# Designing a two-helix minibinder against a serine-tRNA synthetase N-terminal domain

The site posed the problem of covering a long helical surface of mixed chemistry. Leucine, isoleucine and methionine side chains, which favor burial, lay among lysines, arginines, glutamates and asparagines, which need water or a polar partner. The target was a serine-tRNA synthetase type 1 N-terminal domain-containing protein from a marine metagenome.

Target sequence: MKLPTIPFYKIERVIRVLPIVKEVFATAPTESESRVQITQLKDTIHNKNAEIFKLRQQRKSMKRKLFANNENIKDLEENLENCMYELNILNNAINNGGE

Starting binder, 94 residues: SKELRKEYDSLVEIFEESEEETKERLEGNAEILKELEENFGDNEKVKELRKQYIKSSKQSGDTTEDVSEQLEDIEEEIEEEEEEEDDDDDDDDD

Predicted complex (target, then binder):
Amino acid sequence: MKLPTIPFYKIERVIRVLPIVKEVFATAPTESESRVQITQLKDTIHNKNAEIFKLRQQRKSMKRKLFANNENIKDLEENLENCMYELNILNNAINNGGE
Amino acid sequence: SKELRKEYDSLVEIFEESEEETKERLEGNAEILKELEENFGDNEKVKELRKQYIKSSKQSGDTTEDVSEQLEDIEEEIEEEEEEEDDDDDDDDD
């Protein structure tokens, strides 16, 4: 069903004043509506803060995993460099007659 | 959700920088190991270091996969939150 627009055509041509009246009602909420809006905003802020805290905990977990892996790679780098240093010293001693 | 998106983008940047550093270090270690094997290939310490390099490379890949999955889960949660915030638009076409 895609044709319920016929009443809309007639309404649009008749009244330019109604949008102004709707604006007045939309811009002046009652005190009860303001209290509901404040409560909803407070709940929304609480939920968003909880989500940010969770995300920051996940960031810490990610950083710990990346740091641990990088430290393991650095440990291997040190072992490789130490091995290269030691073997080159021994090789030079053999080749140079104990220089 | 804008703040969540900002945090996610920061996490992605941290991950990408870490991956580039990891790649550079693994390549450097591979070059040192190659030189050791060319000059001292029969040495038992050098053979042990090759085993350590293979383990290190595999562990790095496992870490990348683990963190990538964690980032995908975070992005999916952020998308669900953005959909809840955008449900006020009234998307019914019927």

All structures and binding outcomes here came from computation, not experiment. Each variant was built on the best design so far, called the reference, and was discarded unless it improved on it. Substitutions were always in the binder, and the residues they contacted belonged to the target.

## Thr22Asn/Ser56Lys

Binder Thr22, in the first helix, rested on target Ile73, while Ser56, in the second, grazed Ile73 and Leu76. Predicted binding was reduced after these substitutions. Asn22 still met Ile73 and Lys56 lay against Leu76, but binder Leu4 and Leu11 each lost a contact. An amide and a charge may have been poor neighbors for this nonpolar patch.

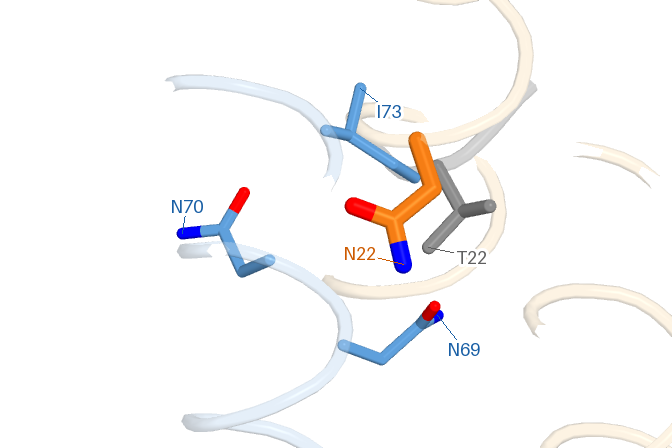
Thr22Asn near target Asn69, Asn70 and Ile73, with the old side chain gray, the new one orange and target residues blue. The close-ups each come from a single predicted structure, whose polar contacts are dashed; a bond that most other predictions lack is treated as absent in the text.

## Glu21Asp/Leu49Ser/Asp66Thr

Binder Glu21 brushed target Asn70 and Lys74, Leu49 packed against Asn79, Leu80 and Cys83, and Asp66 formed a salt bridge with Lys65. The combination was computed to be unfavorable. Ser49 hardly reached the target, Asp21 only skimmed Asn70, and Thr66 met Lys65 without a charge. Binder Arg25 also lost its salt bridge to target Glu77. Lost packing and lost ion pairs were both plausible causes.

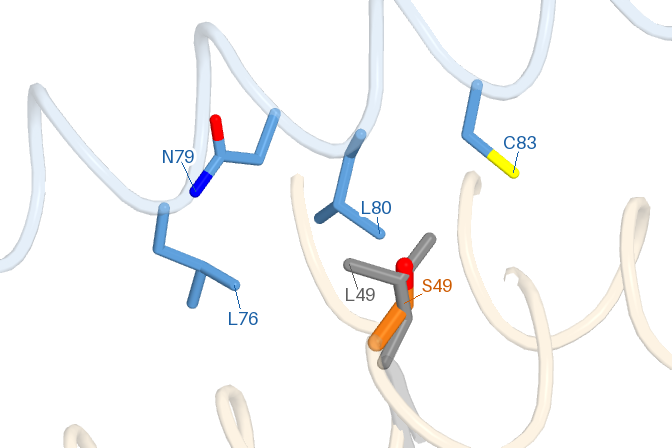
Leu49Ser beside target Leu76, Asn79, Leu80 and Cys83.

## Ser1Asp/Glu21Tyr

Binder Ser1 had only a glancing contact with target Lys48, as did Glu21 with Asn70 and Lys74. With these substitutions, the modelled binder gripped far worse. Asp1 gained a salt bridge to Lys48 and Tyr21 leaned on Asn70, while binder Leu11 and Phe15 parted from target Leu55 and Leu66, respectively. These shifts did not readily explain so large a drop.

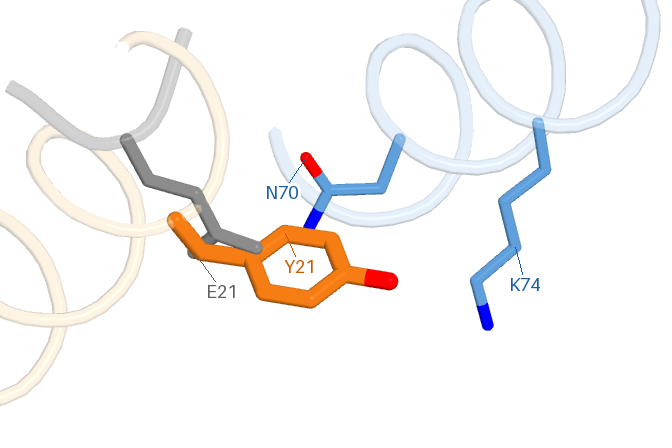
Glu21Tyr beside target Asn70 and Lys74.

## Phe15Leu/Leu36Ser

In the first helix, binder Phe15 covered target Leu66, and Leu36 covered Cys83 and Met84. The variant's predicted association was far weaker than the reference's, and no reliable binding arrangement emerged. Both substitutions shrank hydrophobic side chains, probably leaving too little surface to bury.

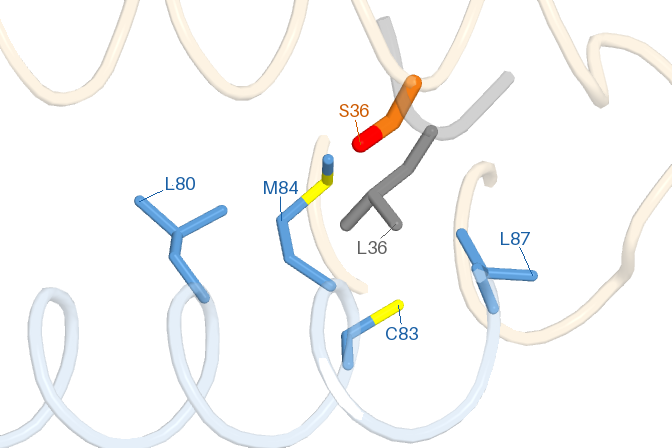
Leu36Ser among target Leu80, Cys83, Met84 and Leu87.

## Thr22Ile/Leu33Phe/Leu36Glu

Binder Thr22 touched target Ile73, Leu33 touched Leu80, and Leu36 touched Cys83 and Met84. The computed effect was strongly unfavorable, leaving the binder's placement uncertain. A carboxylate at position 36 would be costly to strip of water, though the bulkier Ile22 and Phe33 could also have interfered.

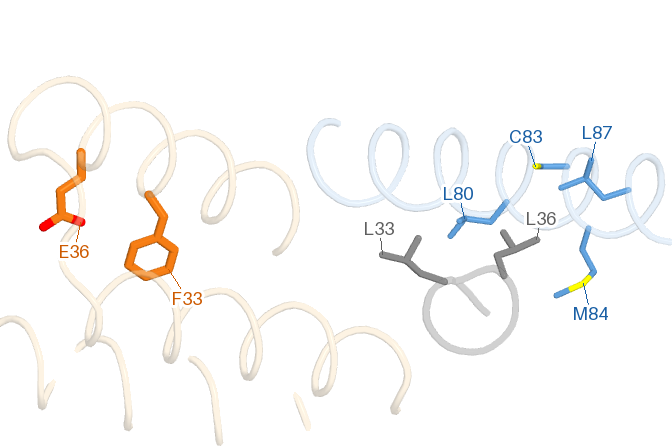
Leu36Glu and Leu33Phe, overlaid on the reference pose, near target Leu80, Cys83, Met84 and Leu87.

## Leu26Val/Val67Ile

Binder Leu26 lay against target Ile73, and Val67 against Met62, Lys65 and Leu66. When these substitutions went in, predicted affinity roughly held. Val26 drew back from Ile73, while Ile67 kept Met62 and Leu66. These conservative exchanges were apparently tolerated, despite some lost packing nearby.

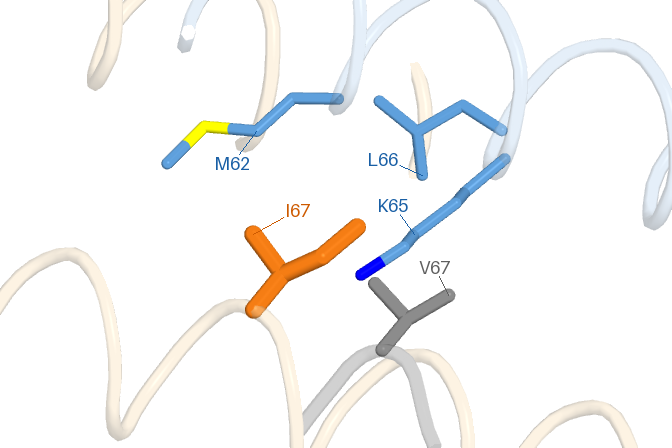
Val67Ile beside target Met62, Lys65 and Leu66.

## Glu7Trp/Thr22Lys/Phe40Ser

Binder Glu7 touched target Leu55 and paired with Arg56 and Arg59. Thr22 met Ile73, and Phe40, in the loop between the helices, covered Leu87 and Asn91. Predicted binding was sharply reduced, with no dependable model of the complex. Removing the loop's aromatic ring, placing a charge by Ile73 or crowding position 7 could each have contributed.

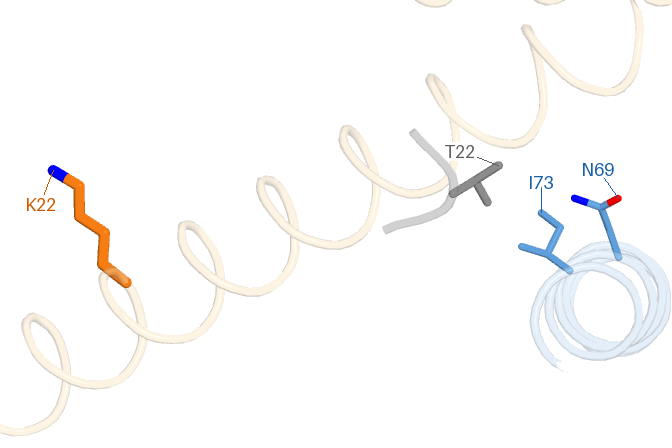
Thr22Lys, overlaid on the reference pose, near target Asn69 and Ile73.

## Glu7Phe/Leu11Gly/Ser18Thr

Along the first helix, binder Glu7 met target Leu55, Arg56 and Arg59, Leu11 met Leu55, Arg59 and Met62, and Ser18 met Leu66. This set was computed to be highly unfavorable, and the binder could not be placed with confidence. Gly11 was a likely culprit, since glycine offers no side chain and destabilizes helices, but it was not tested alone.

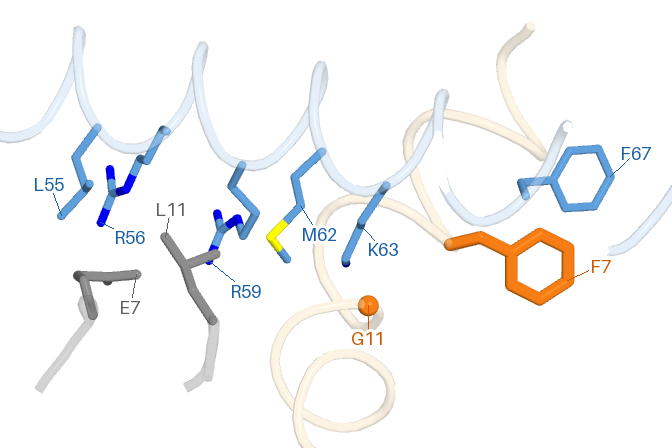
Glu7Phe and Leu11Gly, overlaid on the reference pose, near target Leu55, Arg56, Arg59 and Met62.

## Leu36Lys/Gln52Asn/Leu71Tyr

Binder Leu36 sat on target Cys83 and Met84, Gln52 skimmed Leu76 and Asn79, and Leu71 sat on Met62. The variant was predicted to grip far worse and yielded no trustworthy pose. Serine, glutamate and lysine at position 36 had now all accompanied this result, suggesting a need for hydrophobicity there.

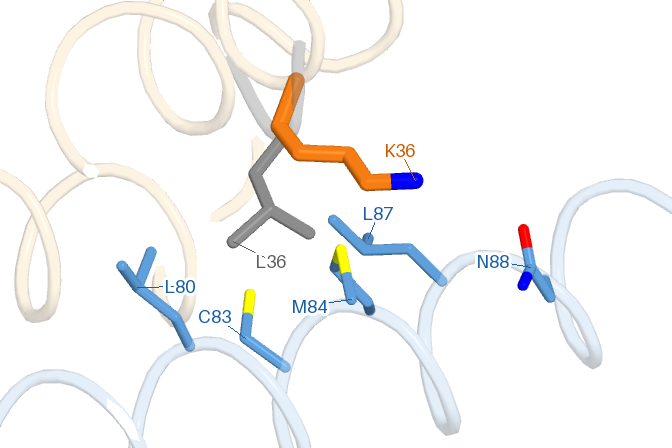
Leu36Lys among target Leu80, Cys83, Met84, Leu87 and Asn88.

## Asn29Tyr/Leu33Lys/Glu85Val

Binder Asn29 hydrogen-bonded to the backbone of target Ile73 and touched Glu77 and Leu80. Leu33 also touched Leu80, and Glu85 paired with Lys48. The computed interaction was much weaker than the reference's, and its geometry was unresolved. A large ring and a charge beside Leu80 may have disrupted the middle of the interface.

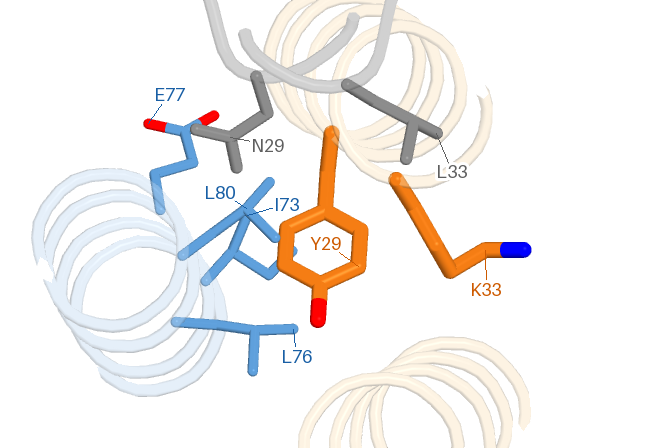
Asn29Tyr and Leu33Lys near target Ile73, Leu76, Glu77 and Leu80.

## Leu11Met/Phe40Trp

Binder Leu11 nestled among target Leu55, Arg59 and Met62, and Phe40 lay over Leu87 and Asn91. The predicted effect was favorable, and this variant became the reference. Met11 kept leucine's partners, while Trp40 extended its coverage to Met84 and Asn88. The broader ring probably buried more surface, although flexible methionine may also have fitted better.

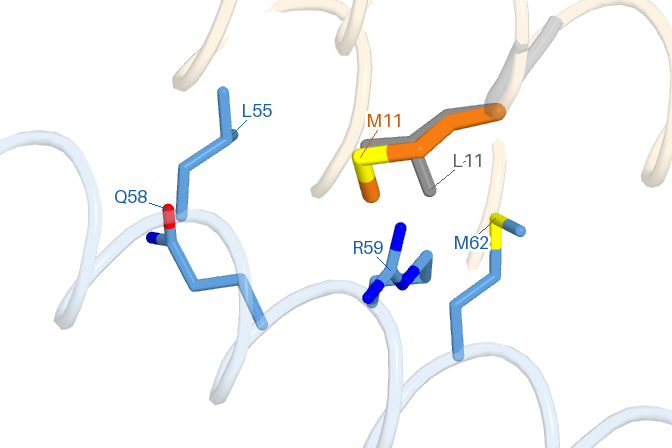
Leu11Met among target Leu55, Gln58, Arg59 and Met62.

## Phe15Tyr/Arg25Tyr/Glu35Asp

Binder Phe15 touched target Leu66, and Glu35 touched Met84. Arg25 lay along Ile73 and Lys74, hydrogen-bonded to Asn70 and paired with Glu77. With these substitutions, predicted affinity fell steeply. Tyr25 retained packing but lost both polar links, Tyr15 and Asp35 scarcely reached the target, and binder Trp40 left target Met84 and Asn88. The damage seemed spread along the interface.

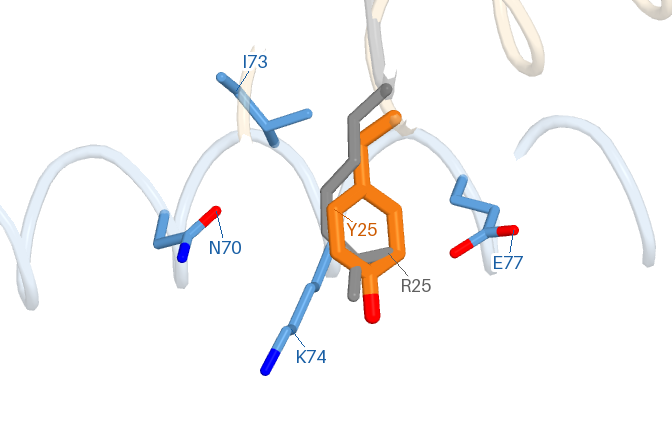
Arg25Tyr beside target Asn70, Ile73, Lys74 and Glu77.

## Trp40Asn/Thr63Ile/Glu81Phe

Binder Trp40 spanned target Met84, Leu87, Asn88 and Asn91, Thr63 met Lys65 and Asn69, and Glu81 sat near the like-charged Glu51. Modelled binding was reduced. Asn40 kept only Leu87, and Ile63 only Asn69. Phe81 removed the repulsion and packed against Lys48 and Glu51, but this probably could not repay the loss of the loop's ring.

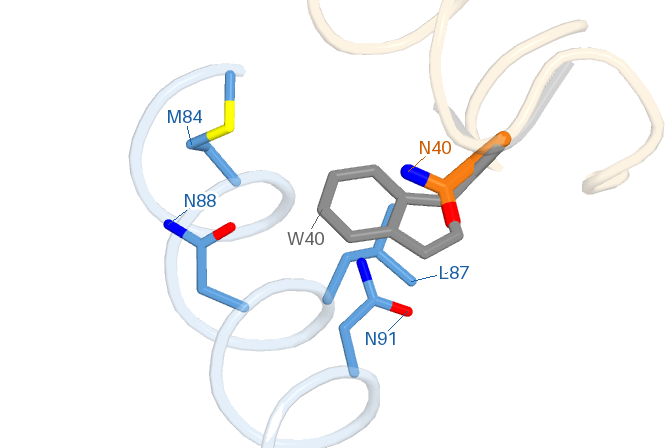
Trp40Asn beside target Met84, Leu87, Asn88 and Asn91.

## Arg25Asp/Leu49Thr/Ile74Asn

Binder Arg25 reached across target Asn70, Ile73, Lys74 and Glu77. Leu49 met Asn79, Leu80 and Cys83, and Ile74 met Leu55 and Gln58. The trio was computed to be very unfavorable, with no credible docking arrangement. Asp25 would be expected to repel target Glu77, while the other substitutions made hydrophobic contact positions more polar.

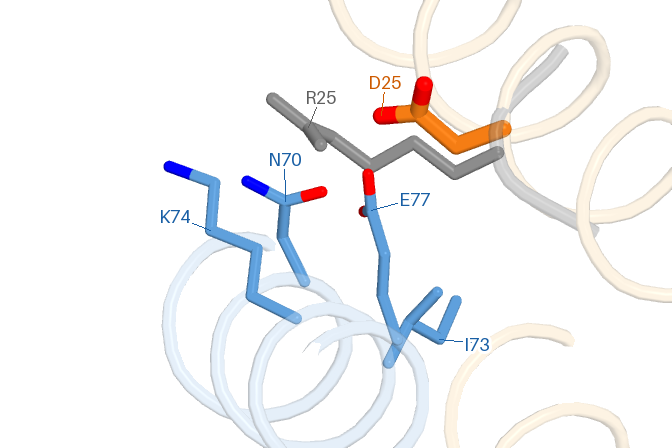
Arg25Asp, overlaid on the reference pose, near target Asn70, Ile73, Lys74 and Glu77.

## Ser60Asn/Glu77Asp

In the second helix, binder Ser60 hydrogen-bonded to target Asn69, and binder Glu77 paired with target Lys54. The modelled variant gripped about as well as the reference. Asn60 kept the hydrogen bond and added packing against Asn69 and Ile73, whereas the shorter Asp77 lost its partner. The effects may have cancelled, or both may have been small.

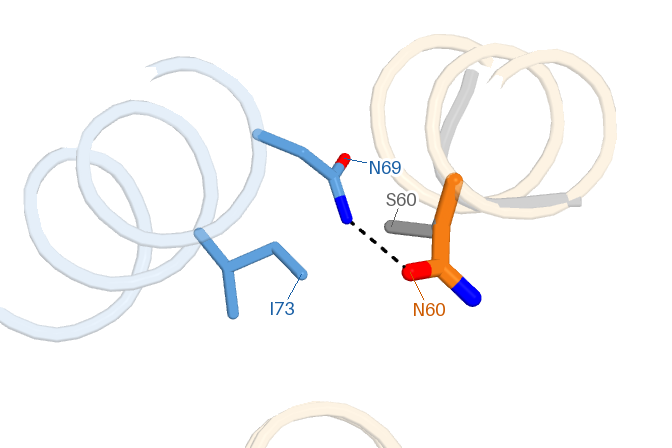
Ser60Asn beside target Asn69 and Ile73.

## Phe15Trp/Arg25Asn/Asn29Glu

Binder Phe15 rested on target Leu66. Arg25 linked to Asn70 and Glu77, and Asn29 bonded to the Ile73 backbone. The predicted association was weaker than the reference's. Trp15 still met Leu66, but Asn25 kept only its packing on Ile73. Glu29 formed a backbone hydrogen bond with target Glu77 while sitting near its charge. Exchanging attraction for repulsion around that glutamate probably hurt.

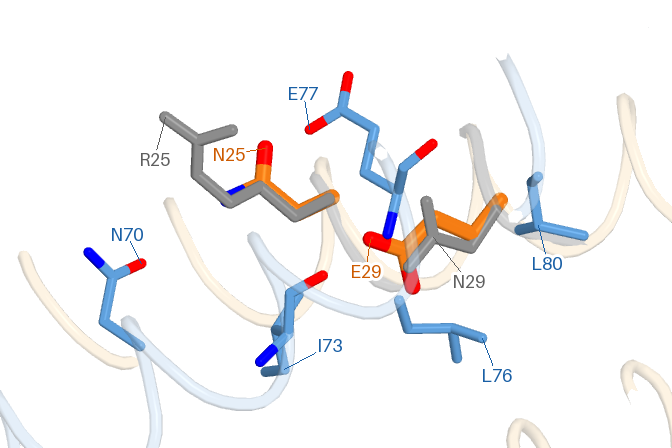
Asn29Glu and Arg25Asn, with the reference overlaid on the variant's pose, near target Asn70, Ile73, Leu76, Glu77 and Leu80.

## Glu7Ile/Ser60Asn/Glu65Asp

Binder Glu7 touched target Leu55 and paired with Arg59, Ser60 bonded to Asn69, and Glu65 had no stable partner. The computed effect was favorable, and this variant became the reference. Ile7 packed against Leu55, Arg56 and Arg59, Asn60 again added packing on Asn69 and Ile73, and Asp65 stayed unengaged. Binder Glu3 and Ser10 picked up polar links to target Arg56 and Arg59, respectively. Isoleucine plausibly covered the arginines' nonpolar stems while its neighbors satisfied their tips, though its contribution was not isolated.

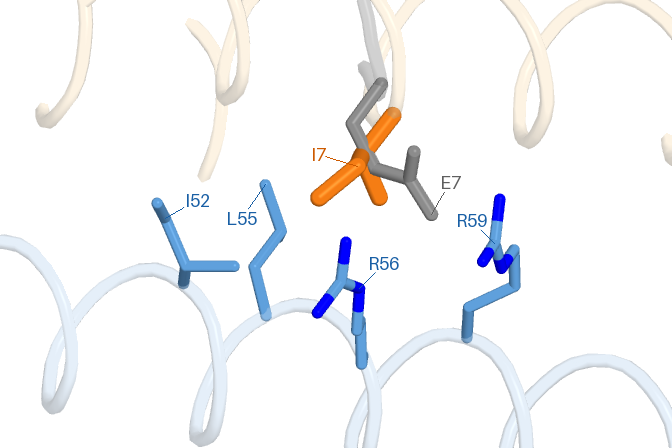
Glu7Ile among target Ile52, Leu55, Arg56 and Arg59.

## Ser18Ala/Lys45Gln

Binder Ser18 touched target Leu66, and Lys45 only brushed Cys83. With these substitutions, predicted affinity stayed about level. Ala18 kept Leu66 and Gln45 settled against Cys83, suggesting that neither the hydroxyl nor the positive charge mattered much.

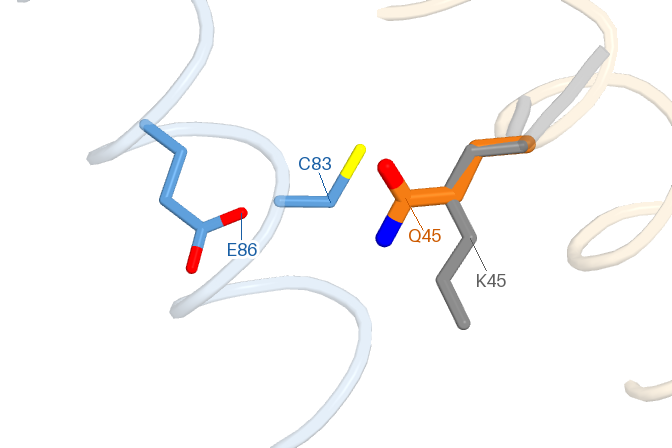
Lys45Gln beside target Cys83 and Glu86.

## Asn29Ser/Glu85Asp

Binder Asn29 bonded to the target Ile73 backbone and touched Glu77 and Leu80, while Glu85 paired with Lys48. Predicted binding was essentially unchanged. Ser29 touched Leu76 instead, and Asp85 fell almost out of reach of Lys48. Both original polar links appeared dispensable, perhaps because binder Gln52 gained hydrogen bonds to target Asp75 and Asn79.

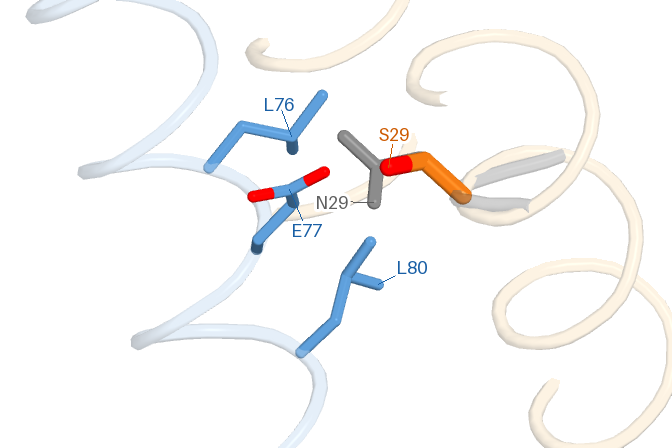
Asn29Ser, with the reference overlaid on the variant's pose, near target Leu76, Glu77 and Leu80.

## The final design and what the target favored

The best design carried Glu7Ile/Leu11Met/Phe40Trp/Ser60Asn/Glu65Asp. It was predicted to bind better than the starting binder, with a confidently modelled interface.

Final sequence: SKELRKIYDSMVEIFEESEEETKERLEGNAEILKELEENWGDNEKVKELRKQYIKSSKQNGDTTDDVSEQLEDIEEEIEEEEEEEDDDDDDDDD

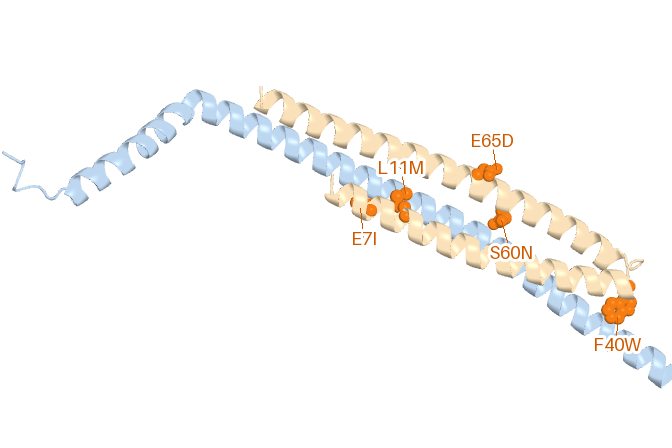
The final complex, with the target pale blue, the binder pale orange and side chains that differ from the start as orange spheres.

Because substitutions came in groups, the lessons for individual positions remained inferences. The predictions favored continuous hydrophobic cover along the target helix. At one end, binder Ile7 and Met11 covered target Leu55 and the adjoining arginines, and Phe15 covered Leu66. At the other, binder Leu33, Leu36 and Leu49 covered the patch of target Leu80, Cys83 and Met84, and a large aromatic at position 40 extended over Leu87.

Between these patches, the predictions favored binder Arg25, which could lie across target Ile73 while reaching Asn70 and Glu77. They also supported threonine at binder position 22, a small neutral residue at 29, and serine or asparagine at 60 to bond with target Asn69.

The choices to avoid were polar or charged residues at binder positions 33, 36 and 49, small polar residues at 40, glycine at 11, and replacement of Phe15 or Arg25. Aromatics at position 7 appeared only in variants with far worse predicted binding. Outlying salt bridges, such as those to target Lys48 and Lys54, seemed less valuable than preserving the hydrophobic packing.